# Working around a tryptophan: a minibinder for nucleoside diphosphate kinase

A tryptophan juts from a leucine-rich helix of the Strongyloidea nucleoside diphosphate kinase, and our starting design, a 92-residue minibinder, gathers several side chains around its ring. Every structure and binding outcome here is computed, with nothing measured at the bench.

Target sequence: MPSVDRNREKFLLRSKTMVKATKRTQRLWLQNLNVRLNGMWSLMILKPDIVAHPMLLKATLRELLDAGIAIAGAAKVQLTREKAQQLYETHRDKFFFYRLVRHVTSGPIVAMRVQGDVRRILGSSRLYPLPVDGGFSTIRQRCALSDVRNVAHASDSEAAERELALFEPLPPSQALLDELLRN

Starting binder: QDYYTDAEVEQAKDLLLDPNKEALEMLELDDEELEDFSPAMKKFLKKFGKLYKKFQKDFKKAKSNNEKMRAIFKFEREITRLARQALKEEEQ

This is the structural model for those sequences.
């Protein structure tokens, strides 16, 4: 009885911060909650032309990890045409849609559950125009072959929830990363 | 077939719920206690309660650790989006 009562009493104990709610405290609490949730997770897919080349795949993964991107889940998979169309649904009316679907289904991809500013590190999905400073600071600027064969897909914030759901759950990434980064 | 052990599922669940304990306690507040909460915060709590109830149902119904983890990941995304929306509304 004492241990059960103590545990129930502890479990039901209210925080004093919850009782003293003010507009400022509520805003700070929401800000803190966003930080404690450790940001947003999103989907990243390494495209078949990268996955087919072990040295490029390894280099891309190392660059993501060195940049501080968290990769919590990862799997090497073959997309069906249907799933690829679902992934790129927002591009369905674009003239390049079927080329994009054809490319991502042309071979295995690596799907990843990631956290961090992946889109900044990956760079623009378009090859041109080149940055004014002449930089090759992003992965795409160094490695992309075309607007379709551009290394990877990375969810934007509006699409992250829907796109992640298409691939949930992914296995813990460590086994695949150990395999792909082995030397 | 399952990617996660029972222990990993419980650890993930605990990590998810820890930052949300205050929100769970706020769901127990009556109308008088909520009087000073902003409209954005009241809206957040109402939606959070619905999402939490759905998560509990999905987690209990899950027949595998993969399904449990799917429920955890879904709830995590939903509350993250909800918290961002509430913060944006507070700033306006």
């Amino acid at each position: 009885m004492p241990s059960v009562d103590r545990n129930r009493e502890k479990f039901l104990l209210r925080s004093k911060t919850m009782v003293k709610a003010t507009k400022r405290t509520q805003r700070l609490w929401l800000q803190n909650l966003n930080v404690r949730l450790n940001g947003m997770w999103s989907l990243m897919i390494l495209k078949p032309d990268i996955v087919a080349h072990p040295m490029l795949l390894k280099a891309t993964l190392r660059e993501l990890l060195d940049a501080g991107i968290a990769i919590a889940g990862a799997a090497k998979v073959q997309l069906t045409r249907e799933k690829a169309q679902q992934l790129y649904e927002t591009h369905r009316d674009k003239f390049f849609f079927y080329r994009l679907v054809r490319h991502v289904t042309s071979g295995p991809i690596v799907a990843m559950r990631v956290q961090g500013d992946v889109r900044r590190i990956l760079g623009s999905s378009r090859l041109y125009p080149l940055p004014v400073d002449g930089g090759f600071s992003t992965i795409r600027q160094r490695c992309a072959l075309s607007d379709v064969r551009n290394v990877a897909h990375a969810s934007d914030s509006e699409a992250a929830e829907r796109e992640l759901a298409l691939f949930e759950p992914l296995p813990p990434s460590q086994a695949l990363l150990d395999e792909l980064l082995r030397n | 077939q399952d990617y996660y052990t029972d222990a990993e599922v419980e650890q993930a669940k605990d990590l998810l719920l820890d930052p949300n304990k205050e929100a769970l306690e706020m769901l127990e507040l009556d109308d008088e206690e909520l009087e000073d909460f902003s409209p954005a915060m009241k809206k957040f709590l109402k939606k959070f309660g619905k999402l939490y109830k759905k998560f509990q149902k999905d987690f209990k119904k899950a027949k595998s650790n993969n399904e449990k983890m799917r429920a955890i990941f879904k709830f995590e995304r939903e509350i993250t989006r909800l918290a961002r929306q509430a913060l944006k509304e507070e700033e306006q």

That tryptophan is the target's W29. Each mutant below makes one change to the incumbent, the best binder so far, and is compared with it.

## A23P

I only have budget for mutants predicted to improve binding. Does A23P qualify?

Prediction: It doesn't; binding is about flat. Binder A23, in helix 1, rests against target W29, and proline keeps that contact. One small nonpolar side chain seems to serve as well as the other, so the starting design stays.

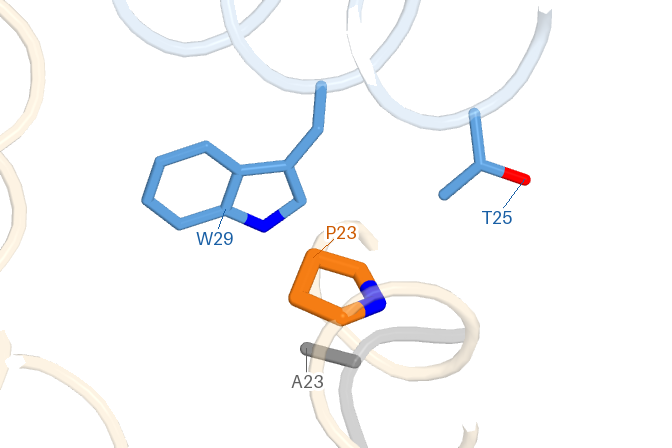
A23P beside target T25 and W29, with the old side chain gray, the new one orange and target residues blue. The close-ups each come from a single predicted structure, whose polar contacts are dashed; the discussion ignores those that don't recur across predictions.

## E90R

True or false: E90R changes predicted binding very little.

Prediction: False; binding deteriorates. Binder E90, near the end of helix 4, only grazes target K23, Q26 and L30. The mutant cannot be placed reliably on the target. A positive charge near K23 may be unwelcome, though such faint contacts explain little.

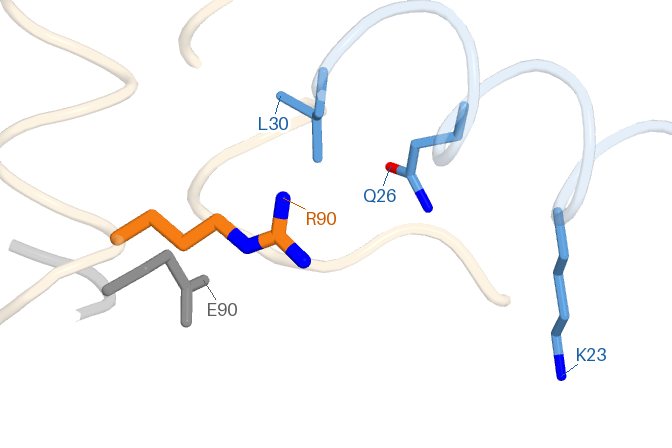
E90R with target K23, Q26 and L30.

## Y3I

I'm deciding whether to order Y3I. Is it expected to bind better or worse than the incumbent?

Prediction: Worse; binding drops. Binder Y3, in the opening loop, lies across target P169, L170 and P171. With isoleucine, no trustworthy pose emerges. Aromatic rings stack well against prolines, and a branched side chain probably cannot supply that flat face.

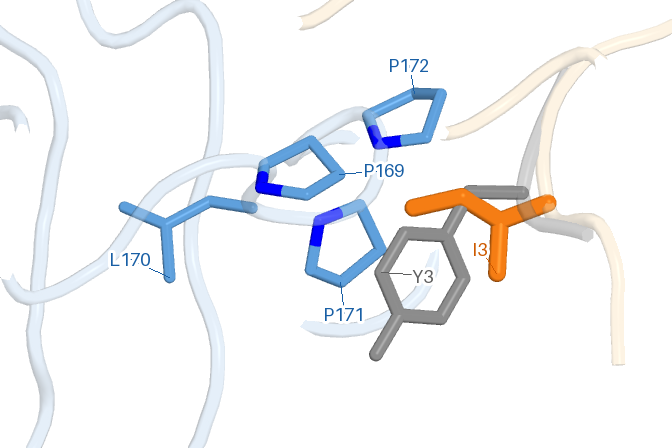
Y3I laid onto the earlier design's pose, with target P169, L170, P171 and P172.

## N66R

Where does N66R land relative to the incumbent?

Prediction: Below it. Binder N66, in helix 4, touches target P169. Arginine is much longer and charged, so it may fit poorly there, but the mutant's placement is too uncertain to show how.

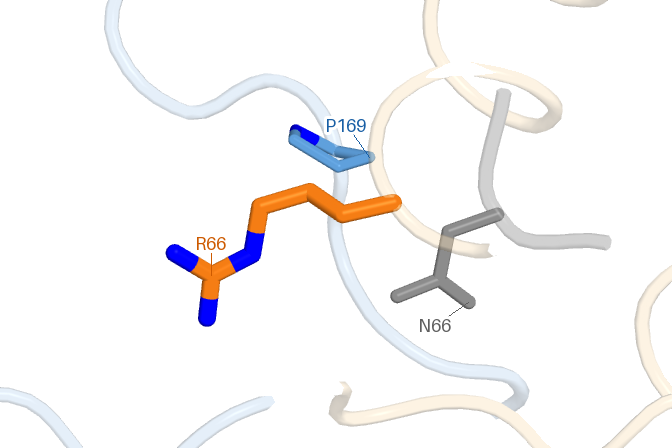
N66R next to target P169.

## Q11K

Is Q11K an improvement over the incumbent?

Prediction: Yes, a large improvement in binding. Neither glutamine nor lysine at this helix 1 position holds a lasting target contact. Elsewhere, the backbones of binder A83 and R84 gain hydrogen bonds to target N34, and binder E90 meets target L30 as binder F44 leaves it. The effect looks indirect, and the contacts don't reveal its cause. Q11K becomes the incumbent.

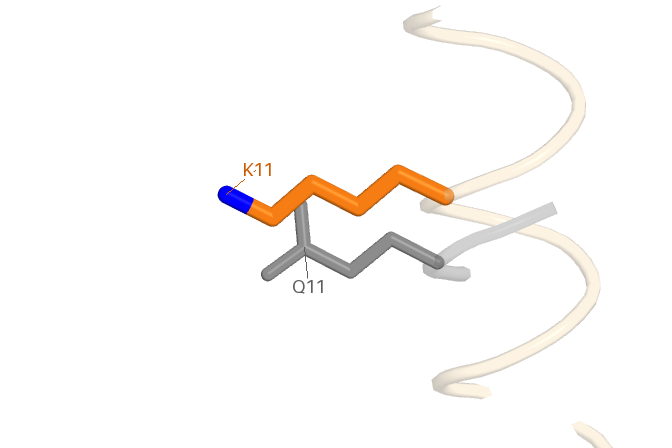
Q11K, with no target residue close enough to draw.

## M41F

Does M41F earn a place in a budget reserved for predicted gains?

Prediction: It doesn't; binding goes down sharply. Binder M41, in helix 3, nestles among target Q26, W29 and L30. Phenylalanine leaves the complex without a dependable pose. Flexible methionine can presumably follow this surface in a way a rigid ring cannot.

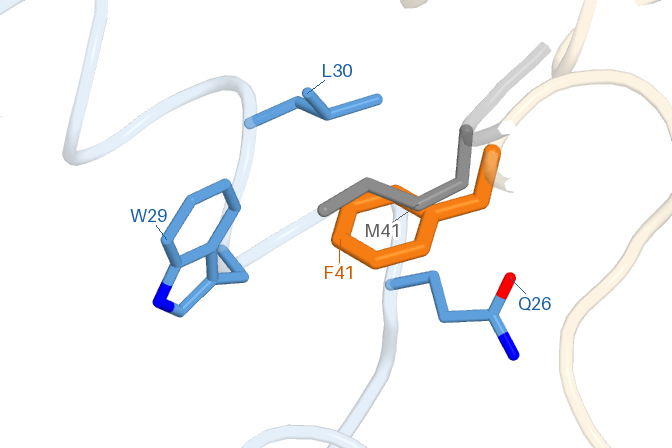
M41F among target Q26, W29 and L30.

## E8T

True or false: E8T makes little difference to predicted binding.

Prediction: False; binding improves greatly. Binder E8, in helix 1, has no stable partner, whereas threonine sits against target G68. Glycine has no side chain, which may let a short, uncharged neighbor draw close.

The pose also shifts. Binder Y3 leaves target P169, L170 and P171 for L65, L177 and L181, a hydrophobic patch that plausibly suits its ring better. The incumbent now carries Q11K and E8T.

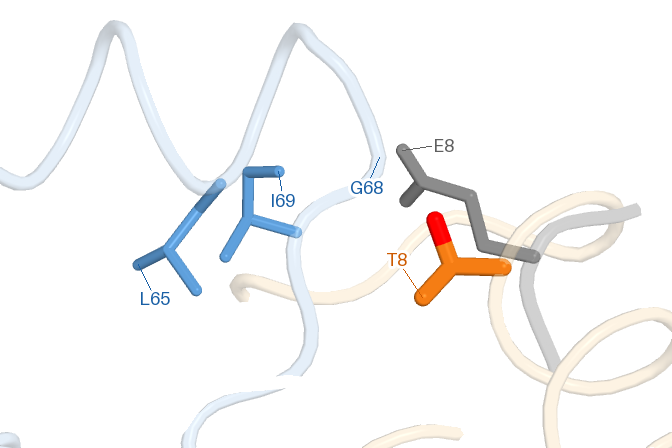
E8T near target L65, G68 and I69, with the old binder laid onto the new pose.

## L29R

If I order L29R, should I expect better or worse binding?

Prediction: Worse; binding drops. Binder L29 is a loop residue with no regular target contact. Arginine adds a hydrogen bond to the backbone of target R14, while binder R77 loses touch with target P172. Bringing two positive side chains together may cost more than the new bond returns.

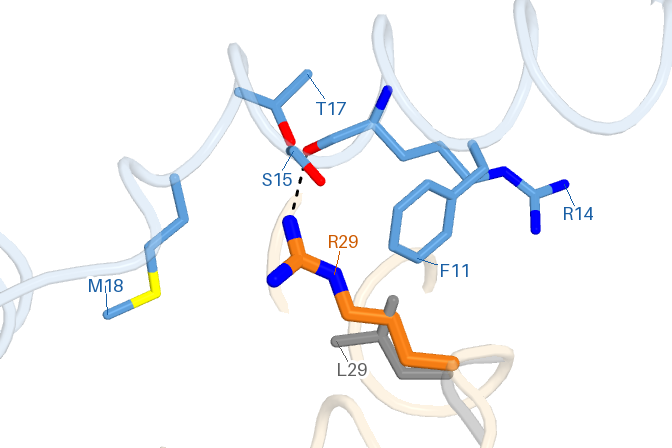
L29R with target F11, R14, S15, T17 and M18.

## Y3K

Where does Y3K land against the incumbent?

Prediction: Far below it. Binder Y3 now touches target L65, L177 and L181 and hydrogen bonds to Q174. Lysine still reaches all three leucines and forms a salt bridge with target D178, but gives up the Q174 bond. Binder R84 also loses its bond to target N34. As with Y3I, the missing ring is a likely culprit: a thin chain can touch these leucines without covering them well.

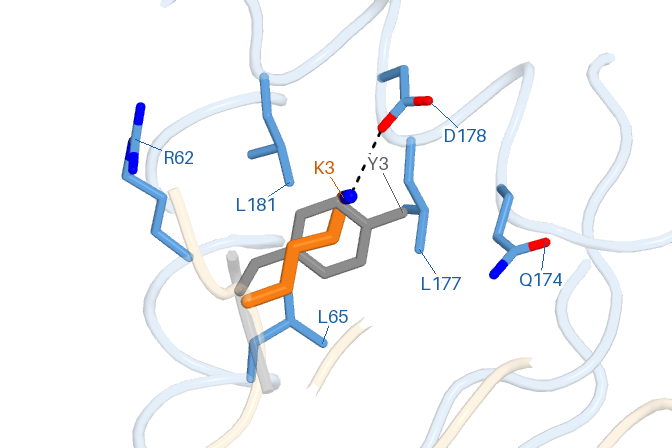
Y3K with target L65, Q174, L177, D178 and L181.

## L15K

Does L15K improve on the incumbent?

Prediction: No, it's a big step backward for binding. Binder L15, in helix 1, leans on target Q115, and lysine finds no lasting partner. The pose shifts, sending binder Y3 from the leucine patch back to target P169, L170 and P171. This suggests that L15 helps hold the arrangement that arrived with E8T.

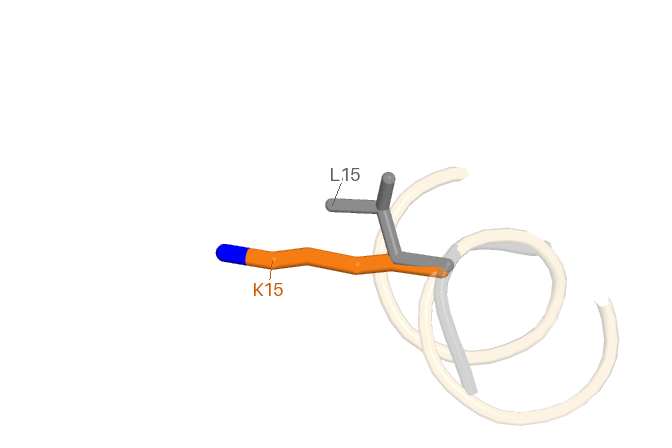
L15K with the old binder laid onto the new pose and no target residue near enough to draw.

## D36H

I can only pay for predicted improvements. Does D36H qualify?

Prediction: It doesn't; binding is essentially flat. Binder D36, in a loop, uses its backbone to hydrogen bond with target Q26. Histidine contacts target V19 instead, and binder E28 gains a salt bridge with target R8. The exchange appears roughly even, and the incumbent stays.

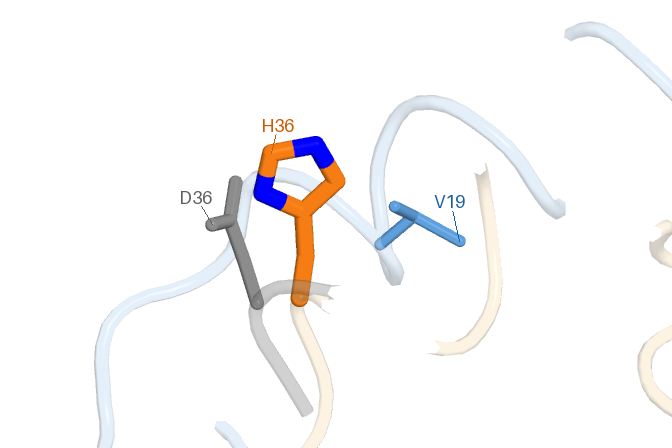
D36H beside target V19.

## I79V

True or false: I79V leaves predicted binding nearly unchanged.

Prediction: True. Binder I79, in helix 4, presses against target L37, which valine, one carbon shorter, only brushes. Meanwhile, binder E22 gains a salt bridge with target R36, and binder R70 a hydrogen bond with target Q174. Either these compensate or the extra carbon matters little. The incumbent keeps isoleucine.

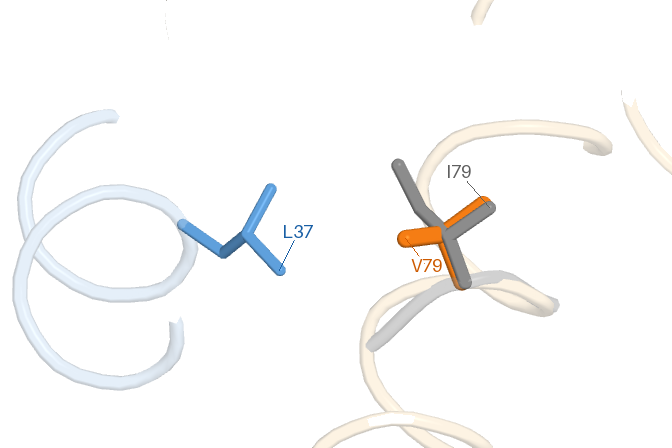
I79V next to target L37.

## E22Y

Before I order E22Y, is it modelled to bind better or worse?

Prediction: Worse; binding falls. Binder E22, in helix 1, both touches target W29 and hydrogen bonds to it. Tyrosine keeps the touch and reaches target F11 and S15, but the bond disappears, as does binder E91's contact with target R27. The added surface apparently cannot replace a carboxylate paired with the tryptophan's ring NH.

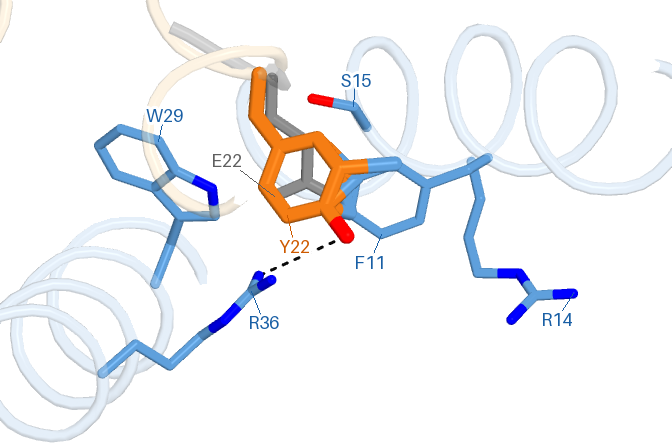
E22Y with target F11, R14, S15, W29 and R36.

## R77I

Where does R77I fall relative to the incumbent?

Prediction: On par. Binder R77, in helix 4, contacts target P172, while isoleucine has no consistent partner. Elsewhere, binder F37 picks up target A21. The P172 contact seems dispensable, so its loss is unlikely to explain the earlier L29R result. The change is not kept.

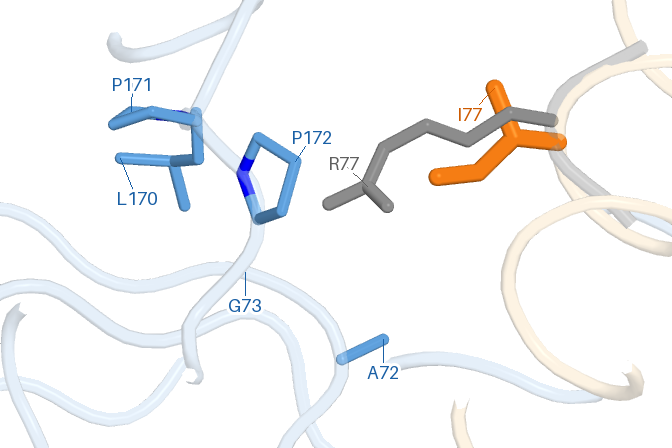
R77I near target A72, G73, L170, P171 and P172.

## E22A

Is E22A a step up from the incumbent?

Prediction: No, it's a step backward. Alanine at binder position 22 still touches target W29 but cannot hydrogen bond to it. Binder R84 also loses target N34, and binder E91 loses target R27. A large and a small replacement both drop the W29 bond and both fare worse, which points to glutamate's chemistry more than its size.

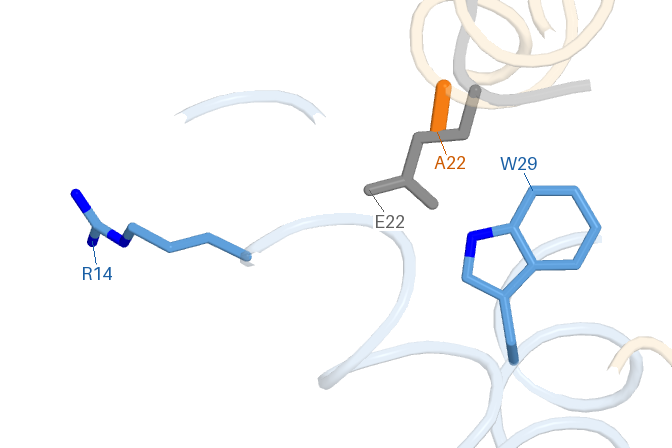
E22A with target R14 and W29.

## M41Y

My budget still covers only predicted gains. Does M41Y make the cut?

Prediction: It doesn't; binding goes down. Tyrosine keeps binder M41's contacts with target W29 and L30 but misses Q26. Binder M26 comes off W29 and binder A83 off target L33 and N34, despite gains such as a salt bridge from binder E91 to target R27. Together with M41F, this suggests that a ring here disturbs the fit along the target helix.

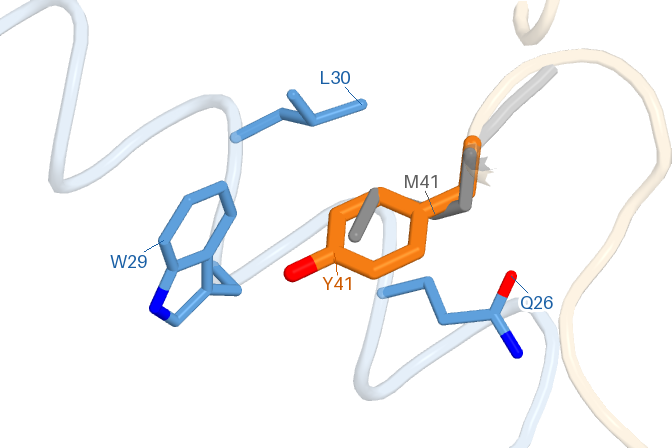
M41Y among target Q26, W29 and L30.

## P19I

True or false: P19I has little effect on predicted binding.

Prediction: False; binding improves. Binder P19, in helix 1, touches target R36 and L37. Isoleucine keeps both, adds a backbone hydrogen bond to R36 and extends to target M40, which binder L15 and E76 now contact too. The longer hydrophobic side chain likely completes a cluster around that methionine. P19I is carried forward.

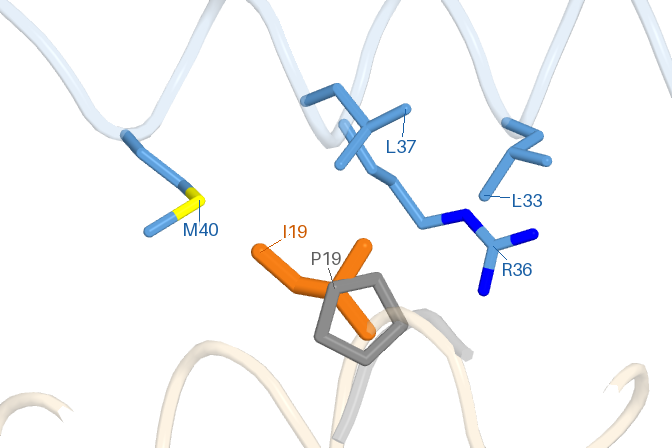
P19I with target L33, R36, L37 and M40.

## What this target wants

The best design combines Q11K, E8T and P19I, and is predicted to bind far better than the start, with a confidently modelled interface.

Final binder: QDYYTDATVEKAKDLLLDINKEALEMLELDDEELEDFSPAMKKFLKKFGKLYKKFQKDFKKAKSNNEKMRAIFKFEREITRLARQALKEEEQ

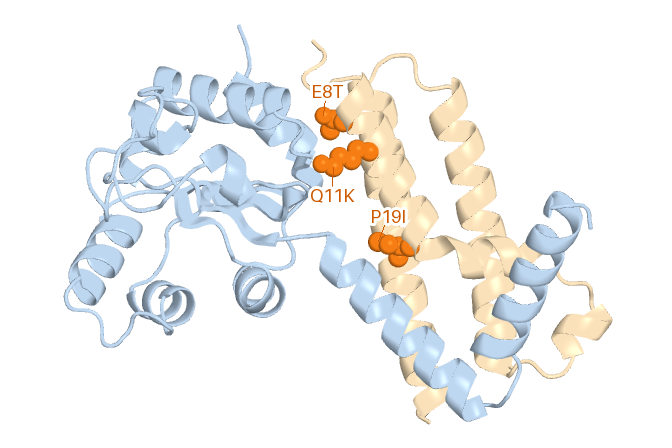
The final complex, with the target pale blue, the binder pale orange and side chains that differ from the start as orange spheres.

The predictions favor nonpolar cover along the target helix bearing W29, L30, L33 and L37, supplied by binder M26, M41, F44, A83 and L87. Binder position 41 does best with flexible methionine, and position 22 with a glutamate that hydrogen bonds to target W29. Around target M40, the favored pair is binder L15 and I19.

Farther along, the models prefer tyrosine at binder position 3, against target L65, L177 and L181, and a short threonine at position 8, against target G68. Binder K11 is favored for reasons the contacts leave open. Binder F73 and E76 also meet target W41, although neither is tested here.

Binder positions 23, 36, 77 and 79 each tolerate the one substitution tried. The predictions argue against rings at 41, removing the glutamate at 22 or the tyrosine at 3, lysine at 15, and arginine at 29, 66 or 90.